# Helices, Loops and Charges: A Nanobody Against an Alanine–tRNA Ligase-Related Protein

A surface that mixes hydrocarbon with charge poses two demands at once. Covering its nonpolar side chains is favorable, but stripping water from their charged neighbors is costly unless the binder supplies polar partners. The target here, a bacterial alanine–tRNA ligase-related protein, presents such a site, with valines, isoleucines and prolines among acidic and basic residues on a largely helical face.

Target sequence: NTGMGLERMVSVIQNVPTNFDTDLFVPIIKATESISGETYGKDNVKDTAFKVIADHIRTVAFAVSDGALPSNEGRGYVLRRLLRRAVRYAKTINIHRPFMFDLVPVVAEIMADFYPEVKEKADFIAKVIKTEEERF

Starting nanobody: DVQLQASGGGSVQAGGSLRLSCVASQNPGYVIVQGWYRQVPGSQRERVALIVGSYTLYAGSVEGRFTISRDNAKNSIYLQMNNLKPEDSAVYYCRAYYRRFYWGQGTQVTVSS

A model of the two together, with the target as the first chain:
Amino acid sequence: NTGMGLERMVSVIQNVPTNFDTDLFVPIIKATESISGETYGKDNVKDTAFKVIADHIRTVAFAVSDGALPSNEGRGYVLRRLLRRAVRYAKTINIHRPFMFDLVPVVAEIMADFYPEVKEKADFIAKVIKTEEERF
Amino acid sequence: DVQLQASGGGSVQAGGSLRLSCVASQNPGYVIVQGWYRQVPGSQRERVALIVGSYTLYAGSVEGRFTISRDNAKNSIYLQMNNLKPEDSAVYYCRAYYRRFYWGQGTQVTVSS
């Protein structure tokens, strides 16, 4: 059984060494700066958005790679809420279009050495996320 | 449909330099992540260098010797490889994400002692 609940996915991510989280955090932040035109590190409200987006795209990418799909119930609903929360915060950094799917290739490339499944499924994960973002 | 064309490989003695180029067949628009990989026979492709927005990342084995760069006006990325070593011999591939991932065909780099 390759399926894992979102709670277990969060637990797996929480056990990743701090240096790995930092290495993944910076590239996602830099990609989000590029998408938004905003700069991380200058404003607490905007910095919170960058952090929420980085955290949630990692969790969502892992969950989708593990077989979870957005839905109205259970794990799928939690996944949907995480995406909606990230999109809501993104408005504070002036992003008003679907964008989370564009962060998937960044996550995939940085994490490939440790989690090759995310890289292998990156196109699928991005499509799932894009489809869900377009419904918001 | 985007095609990536890699070039610039060749043979060089240790300590030499080469510059690889990768040109997209069409203007792909903004590309959030792109870079270079390499592969020796019998091994998986390994990441050499990436560009993510304005951020660059290098494999430890090439840091300080290789420089990745991008020219958006020419739809191109480059890999400047200095102080080449025999262990840098590989087929080098460019890779980019534009709505999906694309690979270029490889270009052979051979570094002799």

All structures are predicted, and each outcome reflects a computed interface score with no experiment to confirm it. Residues are numbered sequentially along each chain, without antibody conventions.

In the starting design, the nanobody's Tyr37, Arg47 and Arg95 make polar contacts with target Glu109. Binder Val33, Tyr97 and Phe101 cover target Pro105, while CDR2 reaches the helix bearing target Pro27 and Lys30. Each trial changes binder residues in the current lead, the best design so far.

## The CDR loops on the helical face

Trial 1 changes Tyr30 to Pro, Gly53 to Ala and Phe101 to Pro, and predicted binding is reduced. Position 30 loses its hydrogen bond to target Ser34, and position 101 leaves target Pro105 and Glu109, merely grazing Asp123. New packing by binder Ala53 on target Lys30 and binder Val33 on target Val106 apparently fails to compensate.

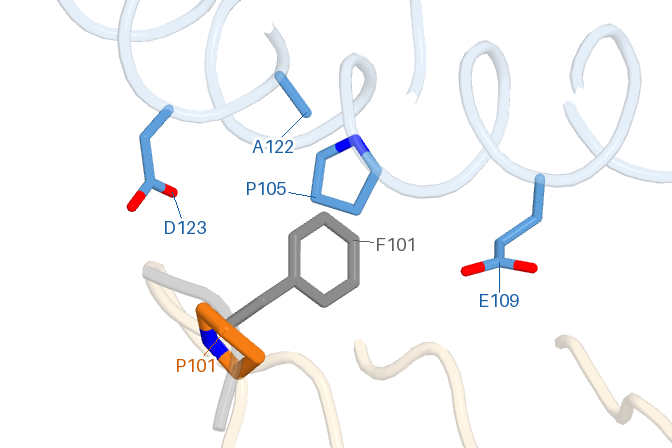
Phe101 to Pro, with the old side chain gray, the new one orange, and target Pro105, Glu109, Ala122 and Asp123 blue. These views use one predicted model apiece and draw its polar contacts as dashes; a bond that most other predictions lack is treated as absent in the text.

Trial 2, Gly53 to Tyr with Phe101 to Leu, is inferior by the score. Where glycine only brushed target Ser34, tyrosine lies against Ala31, Ser34 and Ile35. However, binder Ile32 shifts from target Ile35 to Asp102, and binder Val52 leaves target Ala31, suggesting that the new ring displaces its neighbors. Leu101 also gives up the packing on target Pro105 and Glu109.

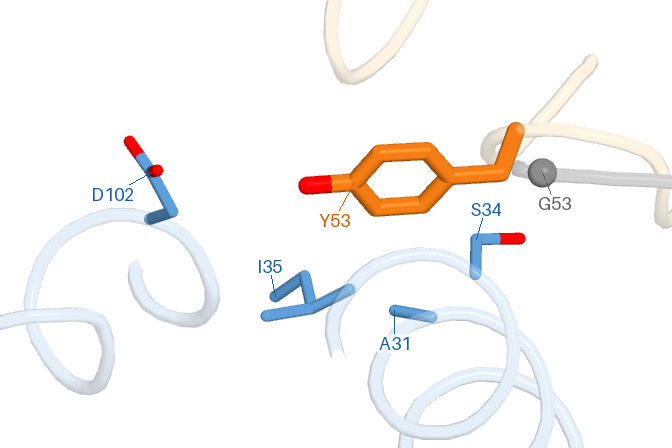
Gly53 to Tyr beside target Ala31, Ser34, Ile35 and Asp102.

In trial 3, Val33 to Phe and Leu50 to Ala have a strongly negative predicted effect. Both original residues rest on target Glu109, and Val33 also meets target Pro105. The variant cannot be placed reliably, so crowding at 33 and a cavity at 50 remain conjectures.

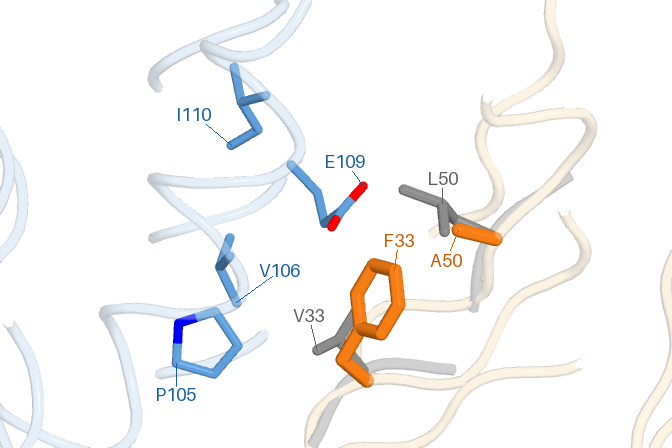
Val33 to Phe and Leu50 to Ala with target Pro105, Val106, Glu109 and Ile110.

Trial 4 combines Val52 to Thr with Phe101 to Tyr and is predicted to bind worse. Position 52 trades target Ala31 and Val106 for Pro27, perhaps because a hydroxyl suits the original nonpolar niche poorly. Tyr101 keeps target Pro105 but loses Glu109. In the framework, Tyr37 loses a hydrogen bond to target Lys119, and Arg47 a salt bridge to target Asp113.

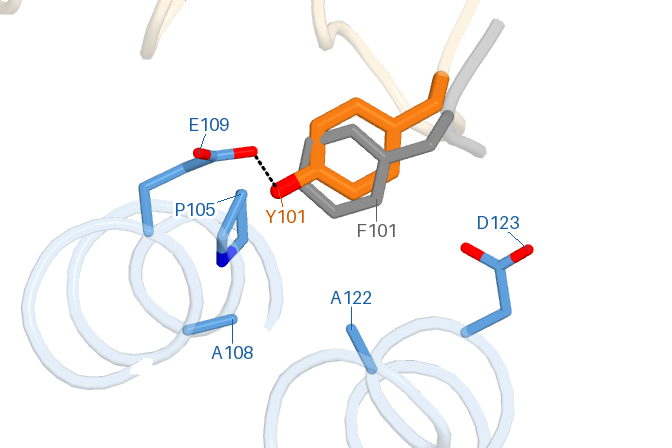
Phe101 to Tyr near target Pro105, Ala108, Glu109 and Asp123.

## Aromatic rings near target Pro27 and Pro105

Trial 5 changes only Tyr55 to Phe, and predicted binding is improved. The ring stays on target Val26 and Pro27, while the contact with target Lys30 passes to binder Val52. Binder Tyr30 gains a hydrogen bond to target Asp102 and binder Val33 reaches target Val106, although the bond to target Lys119 is lost. The hydroxyl seems unnecessary on this nonpolar patch, and removing it may let the loops settle differently. Phe55 is carried forward.

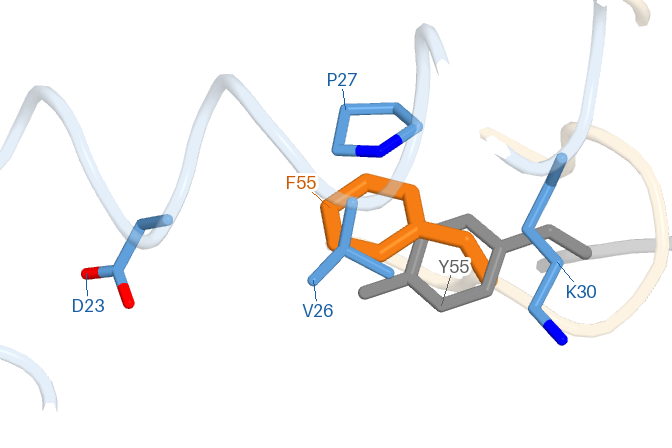
Tyr55 to Phe among target Asp23, Val26, Pro27 and Lys30.

Phe101 to Leu, the sole change in trial 6, has a negative predicted effect. The phenyl ring lay against target Pro105 and Glu109, whereas leucine finds no lasting contact, and binder Val33 slips off target Val106. Aromatic faces stack well on proline rings, so hydrophobicity alone is probably insufficient here. The current lead keeps Phe101.

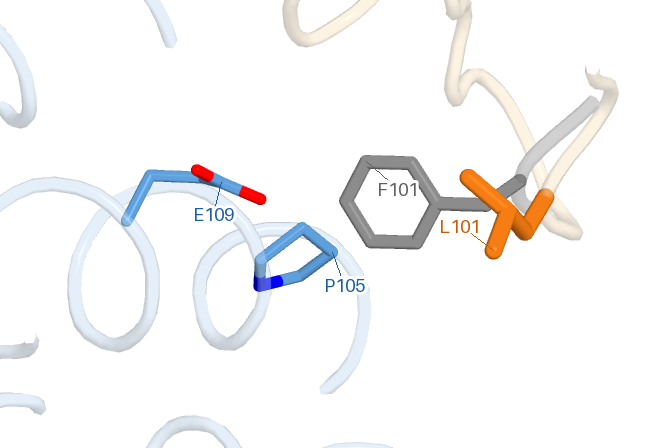
Phe101 to Leu with target Pro105 and Glu109.

## The region around target Ile35 and Asp102

Trial 7, Val31 to Ala with Ile32 to Val, is superior by the score. Position 31 gives up a marginal contact with target Ser34, and the shorter Val32 still rests on target Ile35. Binder Arg99 gains a salt bridge to target Asp102, while binder Arg47 loses its bridge to target Asp113. A slimmer CDR1 may help CDR3 approach, though neither change can be credited separately. Both enter the current lead.

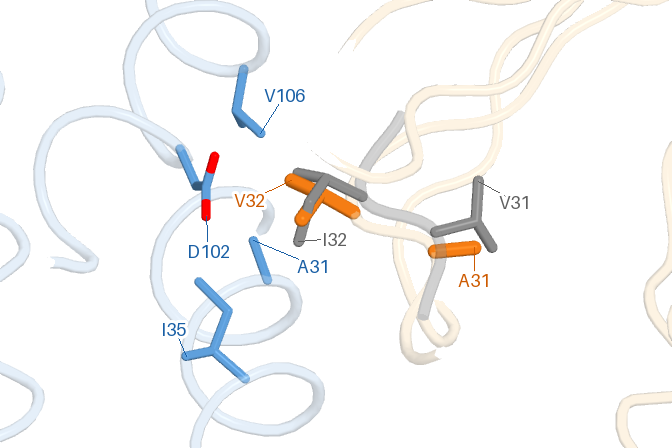
Ile32 to Val and Val31 to Ala near target Ala31, Ile35, Asp102 and Val106.

Trial 8 changes Tyr30 to Trp, Leu50 to Ile and Tyr97 to Asp, and predicted binding is greatly reduced. No dependable complex emerges. In the current lead, Tyr30 only skims target Ser34 and Leu50 rests on target Glu109, while Tyr97 hydrogen-bonds to target Asp102 and lies against both it and Pro105. Aspartate would remove that ring and set one carboxylate beside another, a plausible source of the loss.

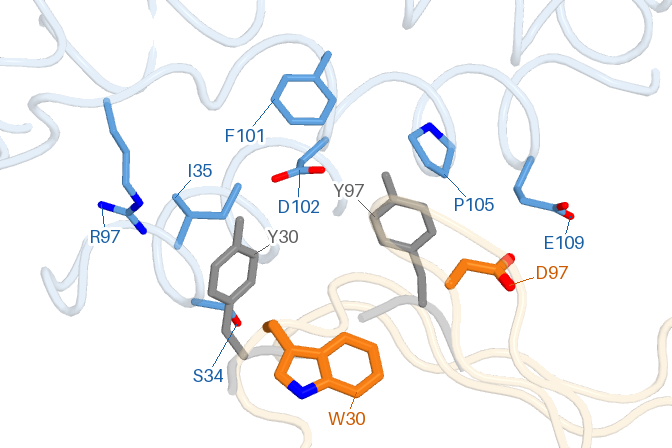
Tyr97 to Asp and Tyr30 to Trp, overlaid on the earlier design's pose, with target Ser34, Ile35, Asp102 and Pro105.

With Leu50 to Tyr and Tyr97 to Phe, the design in trial 9 is predicted to bind far worse. Its placement is uncertain. Phe97 retains a ring but cannot hydrogen-bond to target Asp102, and Tyr50 may be too bulky beside target Glu109. Either could be responsible, so the value of the hydroxyl at 97 remains unresolved.

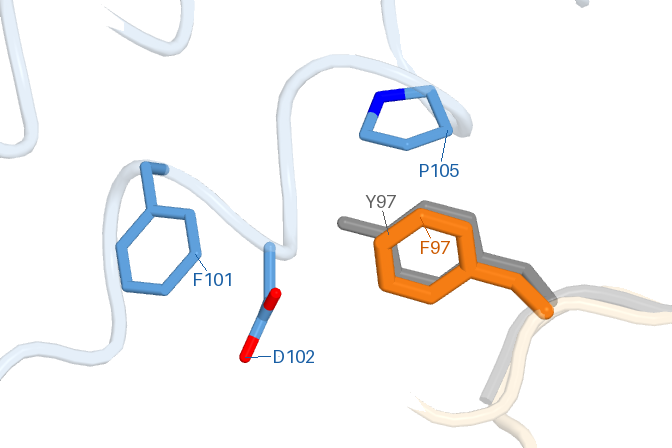
Tyr97 to Phe, superimposed on the earlier design's pose, with target Phe101, Asp102 and Pro105.

Trial 10 pairs Ser54 to Pro with Tyr97 to Ala and is far inferior by the score. No binding geometry is well defined. Alanine would forfeit the tyrosine's hydrogen bond and most of its coverage of target Asp102 and Pro105. Binder Ser54 hardly meets target Lys30, but proline could still distort CDR2 by restricting its backbone.

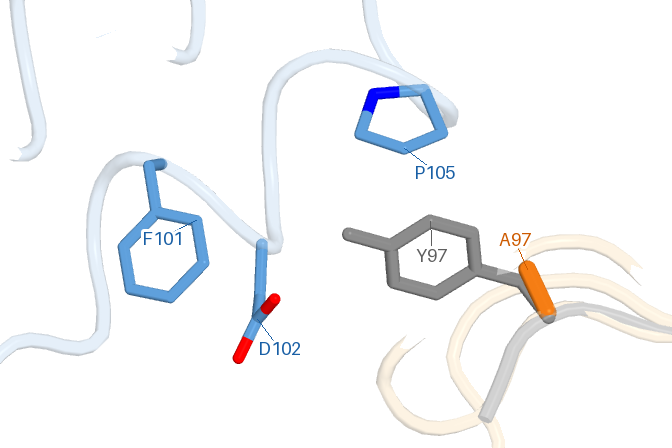
Tyr97 to Ala, placed in the earlier design's pose, beside target Phe101, Asp102 and Pro105.

In trial 11, the predicted effect of Tyr30 to Trp, Ser54 to Trp and Phe101 to Ile is strongly negative. Large indoles replace side chains that lightly touch target Ser34 and Lys30, and an aromatic partner of target Pro105 disappears. That removal echoes trial 6, but without a trustworthy pose the contacts cannot explain the larger drop.

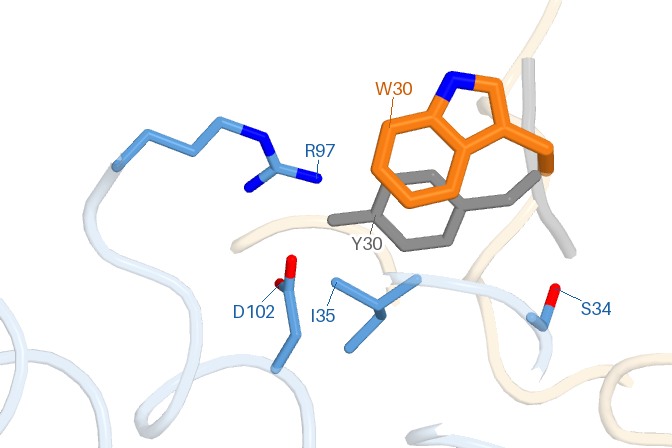
Tyr30 to Trp with target Ser34, Ile35, Arg97 and Asp102.

Trial 12 changes Ser54 to Ala, Tyr97 to Lys and Arg99 to Leu, and predicted binding is sharply reduced. The complex is again poorly defined. Binder Arg99, despite lying near the like charge of target Arg97, packs against target Phe101 and pairs with Asp102. Leucine cannot form that salt bridge, and a lysine at binder position 97 does not rescue the combination, although its charge might seem to suit the aspartate.

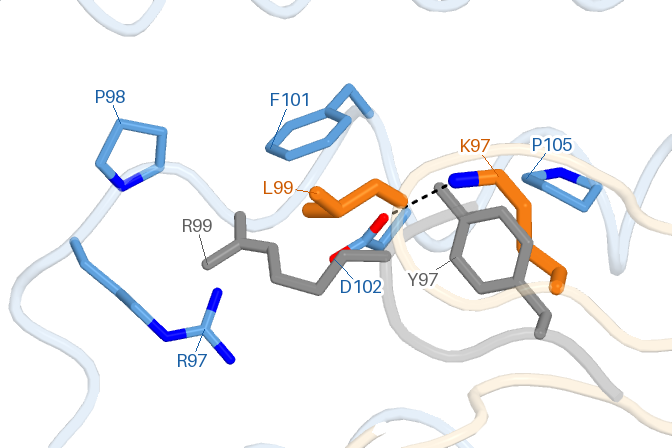
Tyr97 to Lys and Arg99 to Leu facing target Arg97, Pro98, Phe101, Asp102 and Pro105.

## CDR2 and its neighbors between target Lys30 and Glu109

Trial 13 brings together Val32 to Ile, Ser54 to Tyr and Phe55 to Arg, and the design is predicted to bind much worse. It has no reliable pose. Isoleucine at 32 sat against target Ile35 in earlier leads, so suspicion falls more on CDR2, where position 54 gains bulk near target Lys30 and a cation replaces the ring on target Pro27.

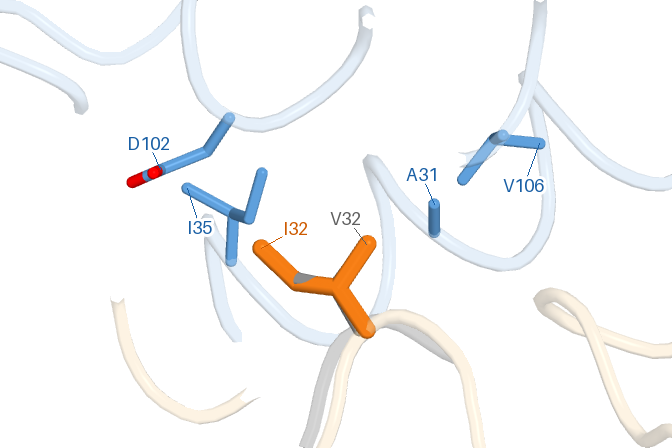
Val32 to Ile, mapped onto the earlier design's pose, with target Ala31, Ile35, Asp102 and Val106.

Tyr30 to Leu, Phe55 to Asn and Arg99 to Ile make trial 14 far inferior by the score. The binding mode is unresolved. Asparagine is probably a poor substitute for a phenyl ring on target Pro27, and isoleucine cannot pair with the charge of target Asp102. Binder Tyr30 has only a faint contact to lose, but its share is unknown.

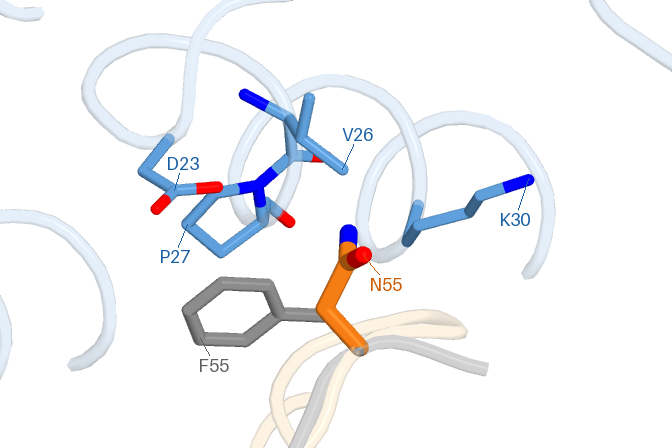
Phe55 to Asn, shown in the earlier design's pose, with target Asp23, Val26, Pro27 and Lys30.

Trial 15 changes Val33 to Leu, Ser54 to Asp and Leu57 to Glu, and predicted binding is improved. Where valine had come to touch target Pro105 and Val106 only lightly, leucine packs against both and against Glu109. Asp54 turns a glancing contact with target Lys30 into packing and a salt bridge. Position 57, previously without a stable contact, just reaches target Ile110. Better filling and charge pairing are likely contributors, though neither is isolated. All three changes are kept.

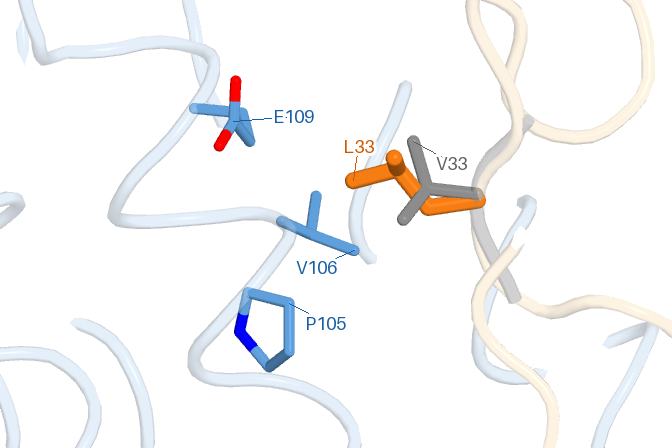
Val33 to Leu against target Pro105, Val106 and Glu109.

## The interface as a whole

The best design comes from trial 15 and carries Ala31, Val32, Leu33, Asp54, Phe55 and Glu57. It is predicted to bind far better than the starting nanobody, and its interface is modelled with confidence.

Final sequence: DVQLQASGGGSVQAGGSLRLSCVASQNPGYAVLQGWYRQVPGSQRERVALIVGDFTEYAGSVEGRFTISRDNAKNSIYLQMNNLKPEDSAVYYCRAYYRRFYWGQGTQVTVSS

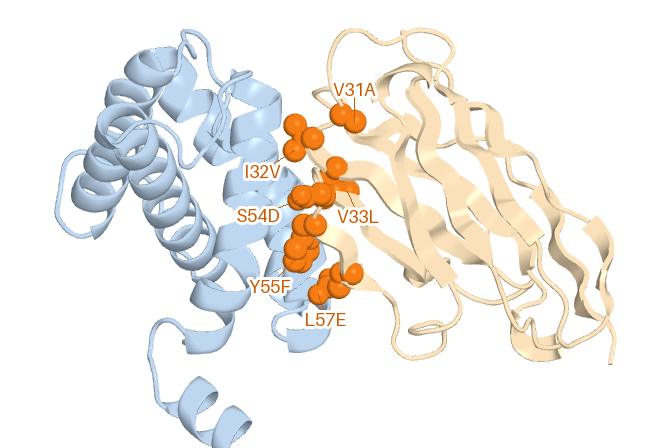
The whole final complex, with the target pale blue, the binder pale orange and the side chains that differ from the start as orange spheres.

The predictions favor a binder that gives the target's charges their own partners. Target Glu109 is met by binder Tyr37, Arg47 and Arg95, which are never varied here. Target Asp102 takes a hydrogen bond from binder Tyr97 and a salt bridge from Arg99, and target Lys30 pairs with an aspartate at 54.

Between these anchors, the favored binder lays aromatic rings on prolines: Phe55 on target Pro27, and Tyr97 and Phe101 on target Pro105. Single changes support phenylalanine over tyrosine at 55 and over leucine at 101. Binder Tyr30 covers target Ser34 and Ile35, and moderately sized aliphatic side chains at 32, 33, 50 and 52 complete the packing.

The predictions disfavor losing the ring at binder position 101. On the less certain evidence of combined changes, they also disfavor replacing Tyr97, Arg99 or Leu50, putting polar side chains at 52 or 55, and adding aromatic bulk at 33, 53 or 54.